Biochemist: The target is a putative bacterial transcriptional regulator: MIKCHLSRLMGERKLKIIDVARGSGVPRHMVAKLYYETAKRIDLETIDRLCRFFNCQVGDLFEYIPEKHTDKQDETNQR

The starting antibody Fv, numbered sequentially along each chain, is: VH: EVKLEESGGGLVQPGGSMKLSCVASGIPFEFQGLSWVRQSPEKGLEWVAEIKSKPQDYATHYAASVKGRFTISRDDSKSSVYLQMNNLRPEDTGIYYCTTGGGGINTLGYWGQGTSLTVSS VL: DIVLTQSPASLAVSLGQRATISCRASESVKKDNINRLNWFQQRPGQPPKLLIYAASRLFSGVPARFSGSGSGTDFSLNIHPMEEDDTAMYFCQQSYKLPLTFGGGTKLEIK

Backbone model:
């Protein structure tokens, strides 16, 4: 399972979806999909722009969580 | 390319005042926190002050050694951050660096070349 | 204030060998499962340059021969293989709480 951490990165700086869209150049609807964790696909340019904006690595945006029975249920419910 | 350029340092007598400036380019300045960090042989690297971005209401924080004497400010239209230093003491002597950050995972990510301040009779 | 204690104060390492620098924090610098501990390199006459953030993540443009490890209070910077350009001062720094604090530094040079 891939966990998206965009909301945590934004929360540390109190950024809103519109702030990230303006600052990174990523379309607002894509920022929203990543924030609410509803995106199923992402292009490399979007990852690049977000990493530049947050000055971070890809691993700060996305984390691979090996599946355990109970942990998978929590990620599904966050949608 | 990210670039931070400090200016305004120099020689000043104890009790005097000095204002440092830093101009940034290559970053989304209005969404970045900014800090001043100083360096001296006696105390090494020492964080001085930070100013948050507009989403955090431009909140400011200071090291105890400078609180009440130093004021950090910013002008987003000029991509600039400032440090007004009053009632300067010999222990304020050092190289002053402008840095990005002040919150988040990777604070203090980019640094300027520094500007020298000497407080001496 | 969080005190960061680096060891050793000075280290000489042969070209191609491993350099290891330690940093111990007076209290845990872990928040939200992220170790808020960074490593900086400072060459003579230059500003500090961020190498490692979040204990183990390489900053943009930093070669993979630099690595960081540790958790909570105990952290290490590793350089392998050691190169001539790595002669510098190295500092750890915590971003867990204000005031931000730095270690006292470690001088690294070629043996």
């Amino acid at each position: 399972m891939i966990k998206c951490h965009l909301s945590r990165l934004m929360g540390e700086r109190k950024l809103k979806i519109i702030d990230v869209a303006r600052g990174s150049g990523v379309p607002r609807h894509m920022v929203a999909k990543l924030y609410y964790e509803t995106a199923k696909r992402i292009d490399l340019e979007t990852i690049d722009r977000l990493c530049r904006f947050f000055n971070c690595q890809v691993g700060d945006l996305f984390e691979y969580i090996p599946e355990k029975h109970t942990d998978k249920q929590d990620e599904t419910n966050q949608r | 390319e990210v670039k931070l350029e400090e200016s305004g340092g120099g020689l000043v007598q104890p009790g005097g005042s000095m204002k440092l400036s830093c101009v940034a380019s290559g970053i989304p300045f209005e969404f970045q926190g900014l800090s001043w960090v100083r360096q001296s042989p006696e105390k090494g690297l020492e964080w001085v002050a930070e100013i948050k971005s507009k989403p955090q209401d431009y909140a400011t924080h200071y090291a105890a050694s400078v609180k009440g004497r130093f004021t950090i400010s910013r002008d987003d239209s000029k991509s600039s951050v400032y440090l007004q230093m009053n009632n300067l003491r010999p222990e304020d002597t050092g190289i002053y660096y402008c840095t990005t950050g002040g919150g988040g995972i990777n604070t203090l990510g980019y640094w300027g070349q520094g500007t020298s301040l000497t407080v001496s009779s | 204030d969080i005190v960061l204690t680096q060891s050793p104060a000075s280290l000489a390492v042969s070209l191609g060998q491993r350099a290891t620098i330690s940093c111990r924090a007076s209290e845990s610098v872990k928040k939200d499962n992220i170790n808020r501990l960074n490593w900086f390199q400072q060459r003579p006459g230059q500003p500090p340059k961020l190498l490692i953030y979040a204990a183990s993540r390489l900053f943009s443009g930093v070669p993979a021969r630099f690595s960081g490890s540790g958790s909570g209070t105990d952290f290490s910077l590793n350089i392998h293989p050691m190169e001539e350009d790595d002669t510098a001062m190295y500092f750890c720094q915590q971003s867990y709480k204000l005031p931000l604090t730095f270690g006292g530094g470690t001088k690294l040079e070629i043996k």

Where do they meet?

Structural biologist: VH covers the target's Arg13, Lys14, Leu15 and Phe53, VL reaches its Arg8, Gln57 and Asp60, and both touch its Glu12 and Asn55. Every structure and binding outcome here is computed, not measured.

Biochemist: What does VH P55K, in CDR-H2, do?

Structural biologist: It is predicted to impair binding severely. VH Pro55 packs against target Leu15, whereas the variant has no reliable pose. Lysine may be unwelcome near the target's basic Arg13 and Lys14.

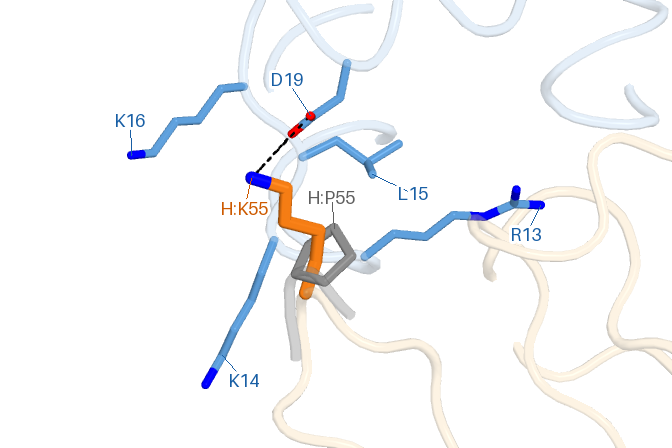
VH P55K near target Arg13, Lys14 and Leu15, with the old side chain gray, the new one orange and target residues blue. Each close-up shows one of several predicted models, with close polar atoms joined by dashes; a bond that most other predictions lack is treated as absent in the text.

Biochemist: And VL Y53R, in the framework?

Structural biologist: Binding is predicted to be greatly impaired. The tyrosine packs against and hydrogen-bonds to target Gln57 and Asp60. Arginine yields no dependable pose, so complementary charge apparently cannot substitute for that fit.

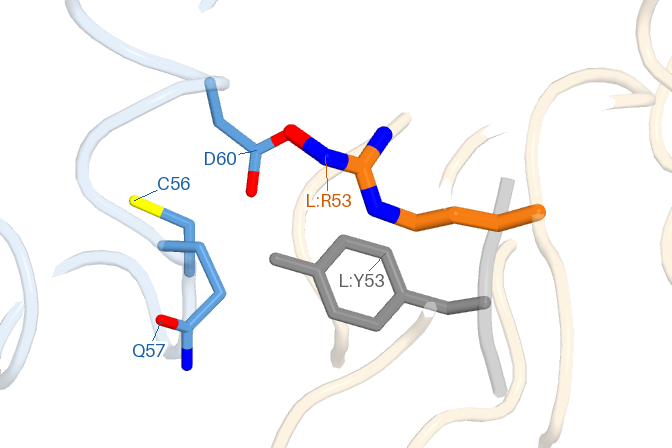
VL Y53R with target Cys56, Gln57 and Asp60.

Biochemist: What about VL R57W, in CDR-L2?

Structural biologist: That is predicted to impair binding sharply, leaving the placement uncertain. Neutral tryptophan cannot keep the arginine's salt bridge to target Asp60, the likely cause.

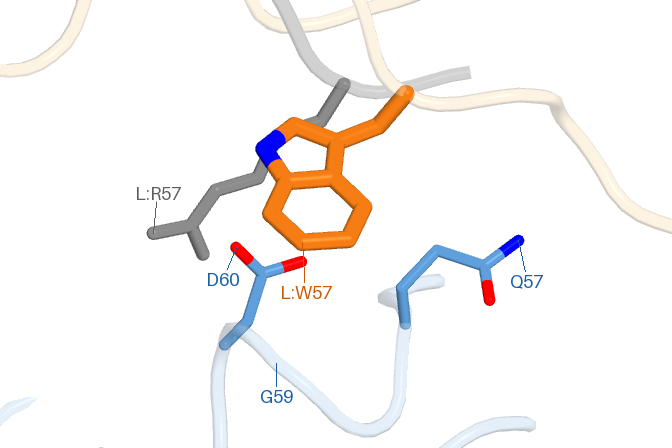
VL R57W with target Gln57, Gly59 and Asp60.

Biochemist: Suppose we combine VH Q32Y, Q56D and G104Y.

Structural biologist: Together they are predicted to impair binding heavily. Originally, VH Gln56 rests against target Arg13 and Lys14, while VH Gln32 and Gly104 graze Arg13 and Glu12, respectively. Two added rings might crowd the interface, but no trustworthy pose shows it.

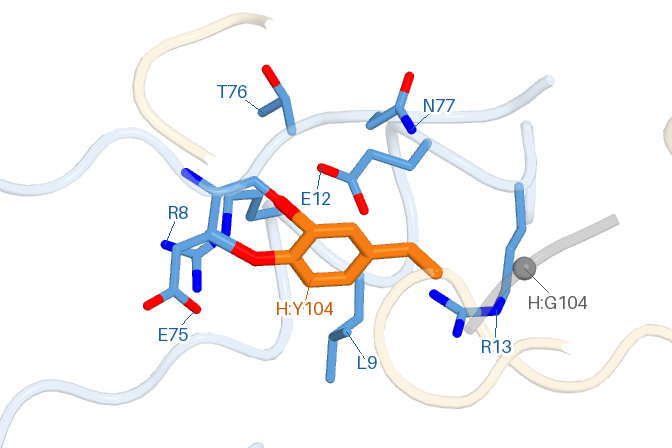
VH G104Y with target Arg8, Leu9, Glu12 and Arg13.

Biochemist: How about VH P55F with VL I34T?

Structural biologist: The pair is predicted to impair binding. It enlarges the residue against target Leu15 and shrinks the one against target Arg8. The pose is unresolved, and either could be responsible.

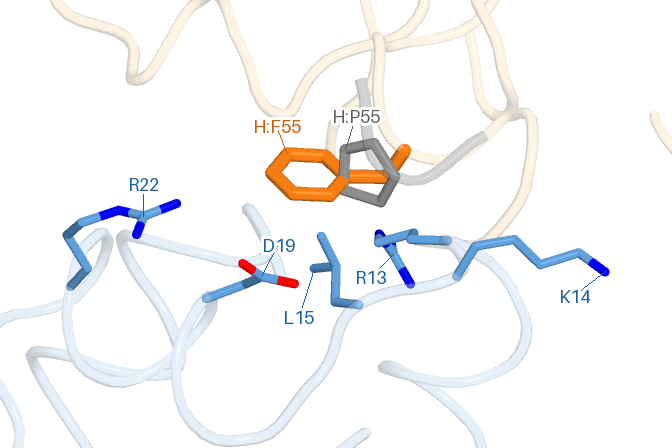
VH P55F with target Arg13, Lys14 and Leu15.

Biochemist: And VH G104K and Y110S with VL F59V?

Structural biologist: Predicted binding is badly impaired, with no convincing pose. Both rings that lean on target Asn55 are gone, and a long side chain replaces a CDR-H3 glycine; any of these could matter.

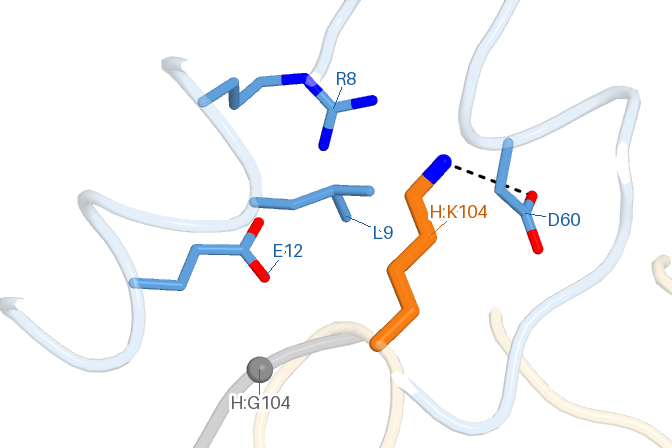
VH G104K with target Arg8, Glu12 and Asp60.

Biochemist: What of VL I34F and R36G, in CDR-L1?

Structural biologist: They are predicted to impair binding, and the geometry becomes uncertain. Glycine forfeits the salt bridge to target Glu12, though the bulkier phenylalanine near target Arg8 may contribute too.

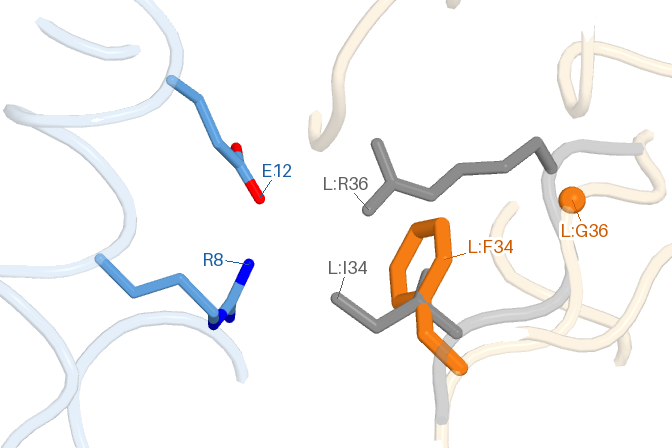
VL I34F and R36G with target Arg8 and Glu12.

Biochemist: How do VH P55A and Y110F fare with VL F59W?

Structural biologist: They are predicted to improve binding, so this variant becomes the incumbent, the design to beat. VH Ala55 only brushes target Leu15. VH Phe110 loses the hydrogen bond to target Asn55 but still packs there, as does VL Trp59, and VH Ile105 leaves target Leu9. These contacts don't explain the gain, though that hydrogen bond seems dispensable.

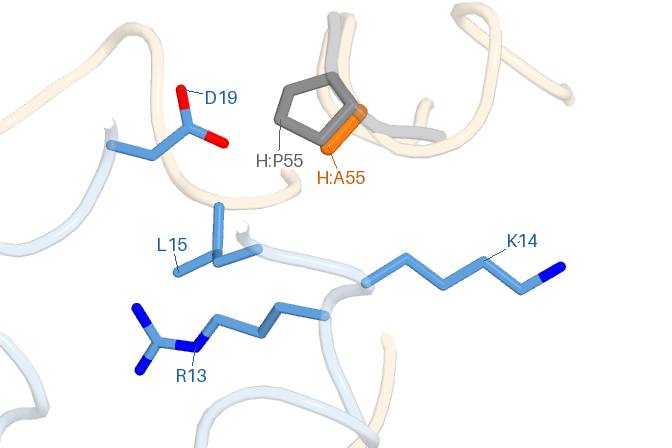
VH P55A with target Arg13, Lys14 and Leu15.

Biochemist: On that background, VH I105K and F110H?

Structural biologist: These CDR-H3 replacements are predicted to impair binding. Lysine packs against target Glu12, which isoleucine only grazed, and histidine restores a hydrogen bond to target Asn55. Perhaps burying more polar groups costs more than those contacts repay.

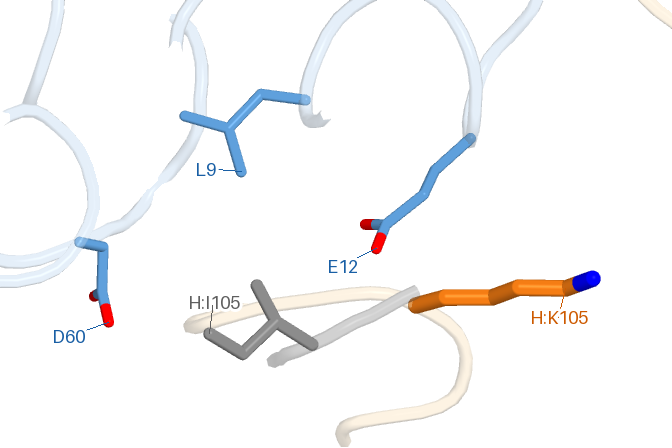
VH I105K with target Leu9, Glu12 and Asp60.

Biochemist: What about VH G101E, in the same loop?

Structural biologist: It is predicted to improve binding and is carried forward. Glycine had no steady contact; glutamate just reaches target Arg13, and VH Gly103 gains a backbone hydrogen bond to target Phe54. Charge attraction or a better-seated loop may be responsible.

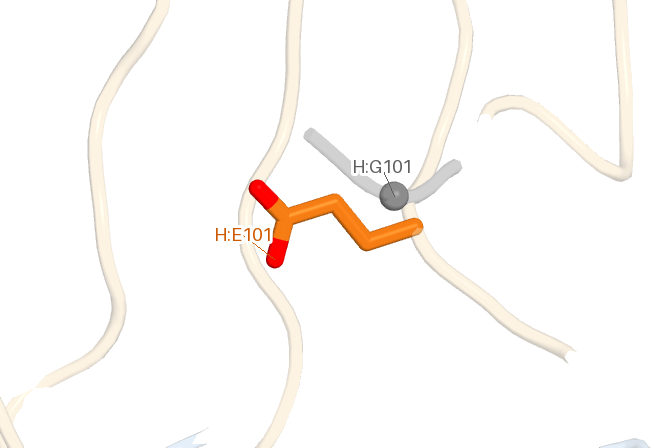
VH G101E, with no target residue near enough to draw.

Biochemist: And VH Q32N and I105S with VL W59F?

Structural biologist: Relative to the incumbent, they are predicted to impair binding. VH Asn32 and Glu101 gain a hydrogen bond and a salt bridge, respectively, to target Arg13, while the other two replacements keep only light contacts. The bond from VH Gly103 to target Phe54 disappears, which may outweigh the gains.

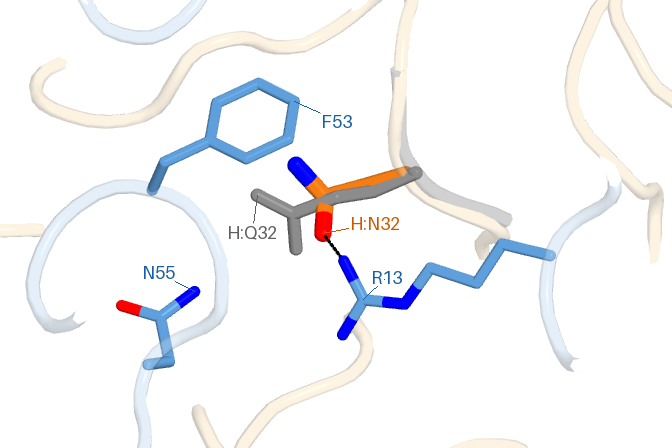
VH Q32N with target Arg13, Phe53 and Asn55.

Biochemist: What happens with VH P28V and Q32K, in CDR-H1?

Structural biologist: Predicted binding improves, and both stay. Valine packs on target Phe53 as proline did. Where glutamine made glancing contacts, lysine hydrogen-bonds to target Asn55 and the backbone of Phe53 and Phe54, whose carbonyls suit its positive tip. The pose shifts: VH Gly103 loses its bond, VH Glu101 forms a salt bridge with target Arg13, and VH Ile105 settles against target Glu12 and Arg13. Lysine is a plausible contributor, but is never tested alone.

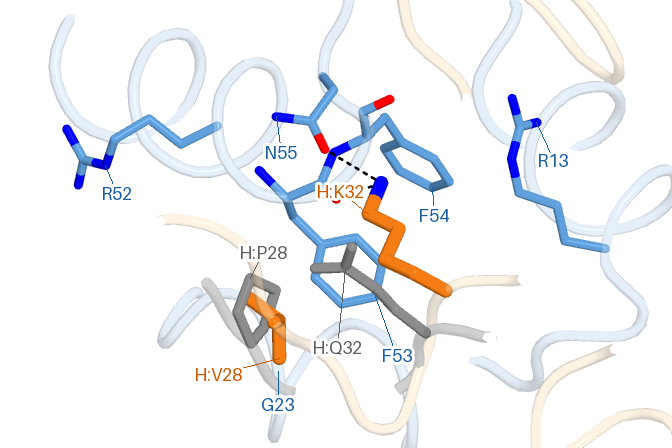
VH Q32K and P28V with target Phe53, Phe54 and Asn55.

Biochemist: And VL L58K, in CDR-L2?

Structural biologist: It is predicted to impair binding. Its backbone hydrogen bond to target Gln57 survives, so the effect looks indirect. CDR-H3 gains backbone bonds, but VH Ile105 loses its packing and VH Glu30 loses a salt bridge to target Arg22.

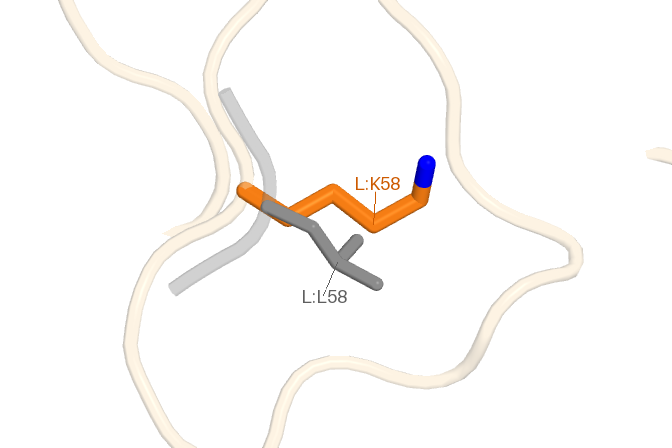
VL L58K, with no target residue within drawing range.

Biochemist: What does VL Y53F do?

Structural biologist: It is predicted to impair binding drastically. The ring still packs, now against both target Gln57 and Asp60, but the hydrogen bonds to them vanish. Only a hydroxyl is removed, which argues that those bonds are central.

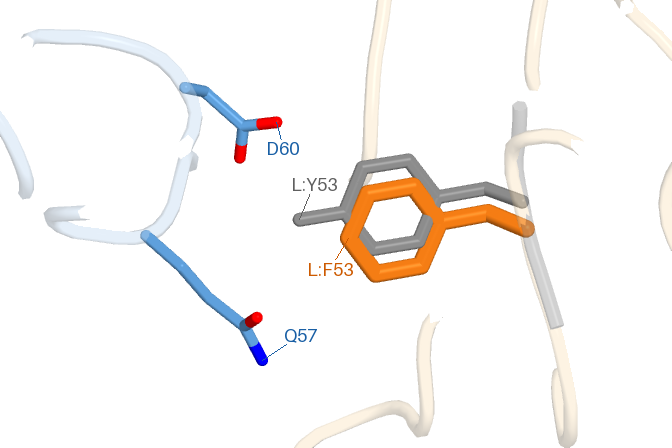
VL Y53F with target Gln57 and Asp60.

Biochemist: How about VH Q56D with VL I34L?

Structural biologist: This pairing is predicted to improve binding and becomes the incumbent. Aspartate keeps glutamine's packing on target Lys14, though not Arg13, and its charge may suit that basic patch. Leucine skims target Arg8 as isoleucine did, while VL Asp32 now packs there. The earlier setback involving Q56D may therefore reflect the accompanying tyrosines or the different background.

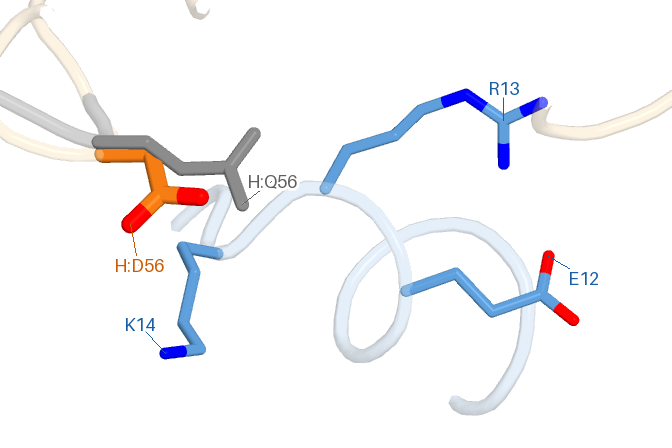
VH Q56D with target Glu12, Arg13 and Lys14.

Biochemist: And VH K32R with VL S60L?

Structural biologist: Binding is predicted to be strongly impaired. Arginine keeps the hydrogen bond to target Asn55 but loses those to the Phe53 and Phe54 backbone. VH Glu101's salt bridge and VH Ile105's packing also go. New CDR-H3 backbone bonds and leucine's added packing on target Asn55 and Gln57 apparently cannot compensate, though either replacement could be at fault.

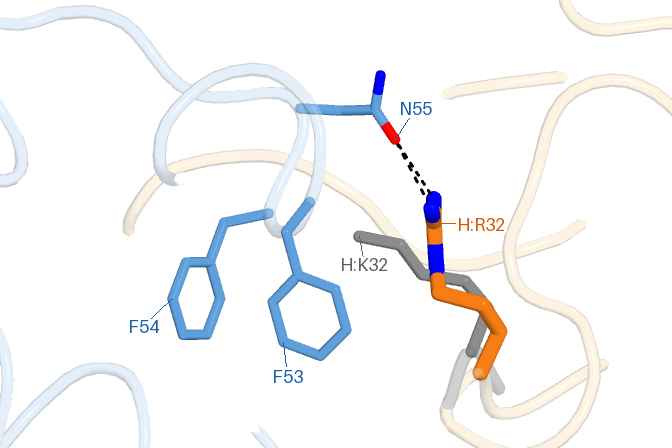
VH K32R with target Phe53, Phe54 and Asn55.

Biochemist: Which design comes out best?

Structural biologist: The one carrying VH P28V, Q32K, P55A, Q56D, G101E and Y110F with VL I34L and F59W. It has a confidently modelled interface and is predicted to bind far better than the start: VH: EVKLEESGGGLVQPGGSMKLSCVASGIVFEFKGLSWVRQSPEKGLEWVAEIKSKADDYATHYAASVKGRFTISRDDSKSSVYLQMNNLRPEDTGIYYCTTEGGGINTLGFWGQGTSLTVSS VL: DIVLTQSPASLAVSLGQRATISCRASESVKKDNLNRLNWFQQRPGQPPKLLIYAASRLWSGVPARFSGSGSGTDFSLNIHPMEEDDTAMYFCQQSYKLPLTFGGGTKLEIK

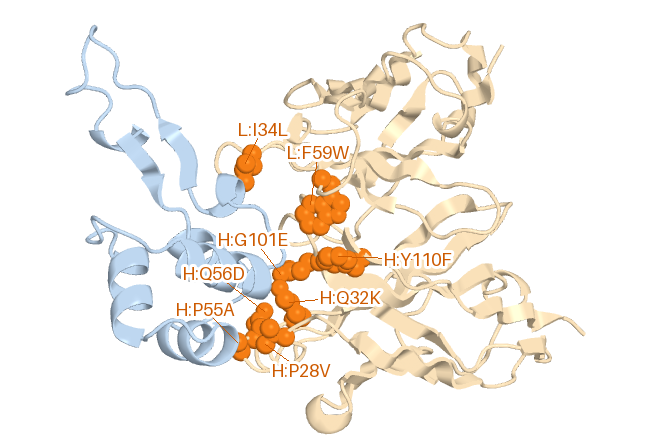
The final complex, with the target pale blue, the binder pale orange and side chains that differ from the start as orange spheres.

Biochemist: So what does this target want?

Structural biologist: The predictions favor tyrosine at VL 53, hydrogen-bonding to target Gln57 and Asp60, and arginines at VL 57 and 36, pairing with target Asp60 and Glu12. They favor glutamate at VH 101 facing target Arg13. With less certainty, since the replacements come in groups, they favor aspartate at VH 56 by target Lys14, lysine at VH 32 for the Phe53 to Asn55 stretch, and a small residue at VH 55. Nonpolar packing comes from VH Val28, Phe31, Ile105 and Phe110 and VL Trp59.

They disfavor removing the VL Tyr53 hydroxyl or those salt bridges, placing lysine at VH 55 or VL 58, and possibly adding bulk at VH 104.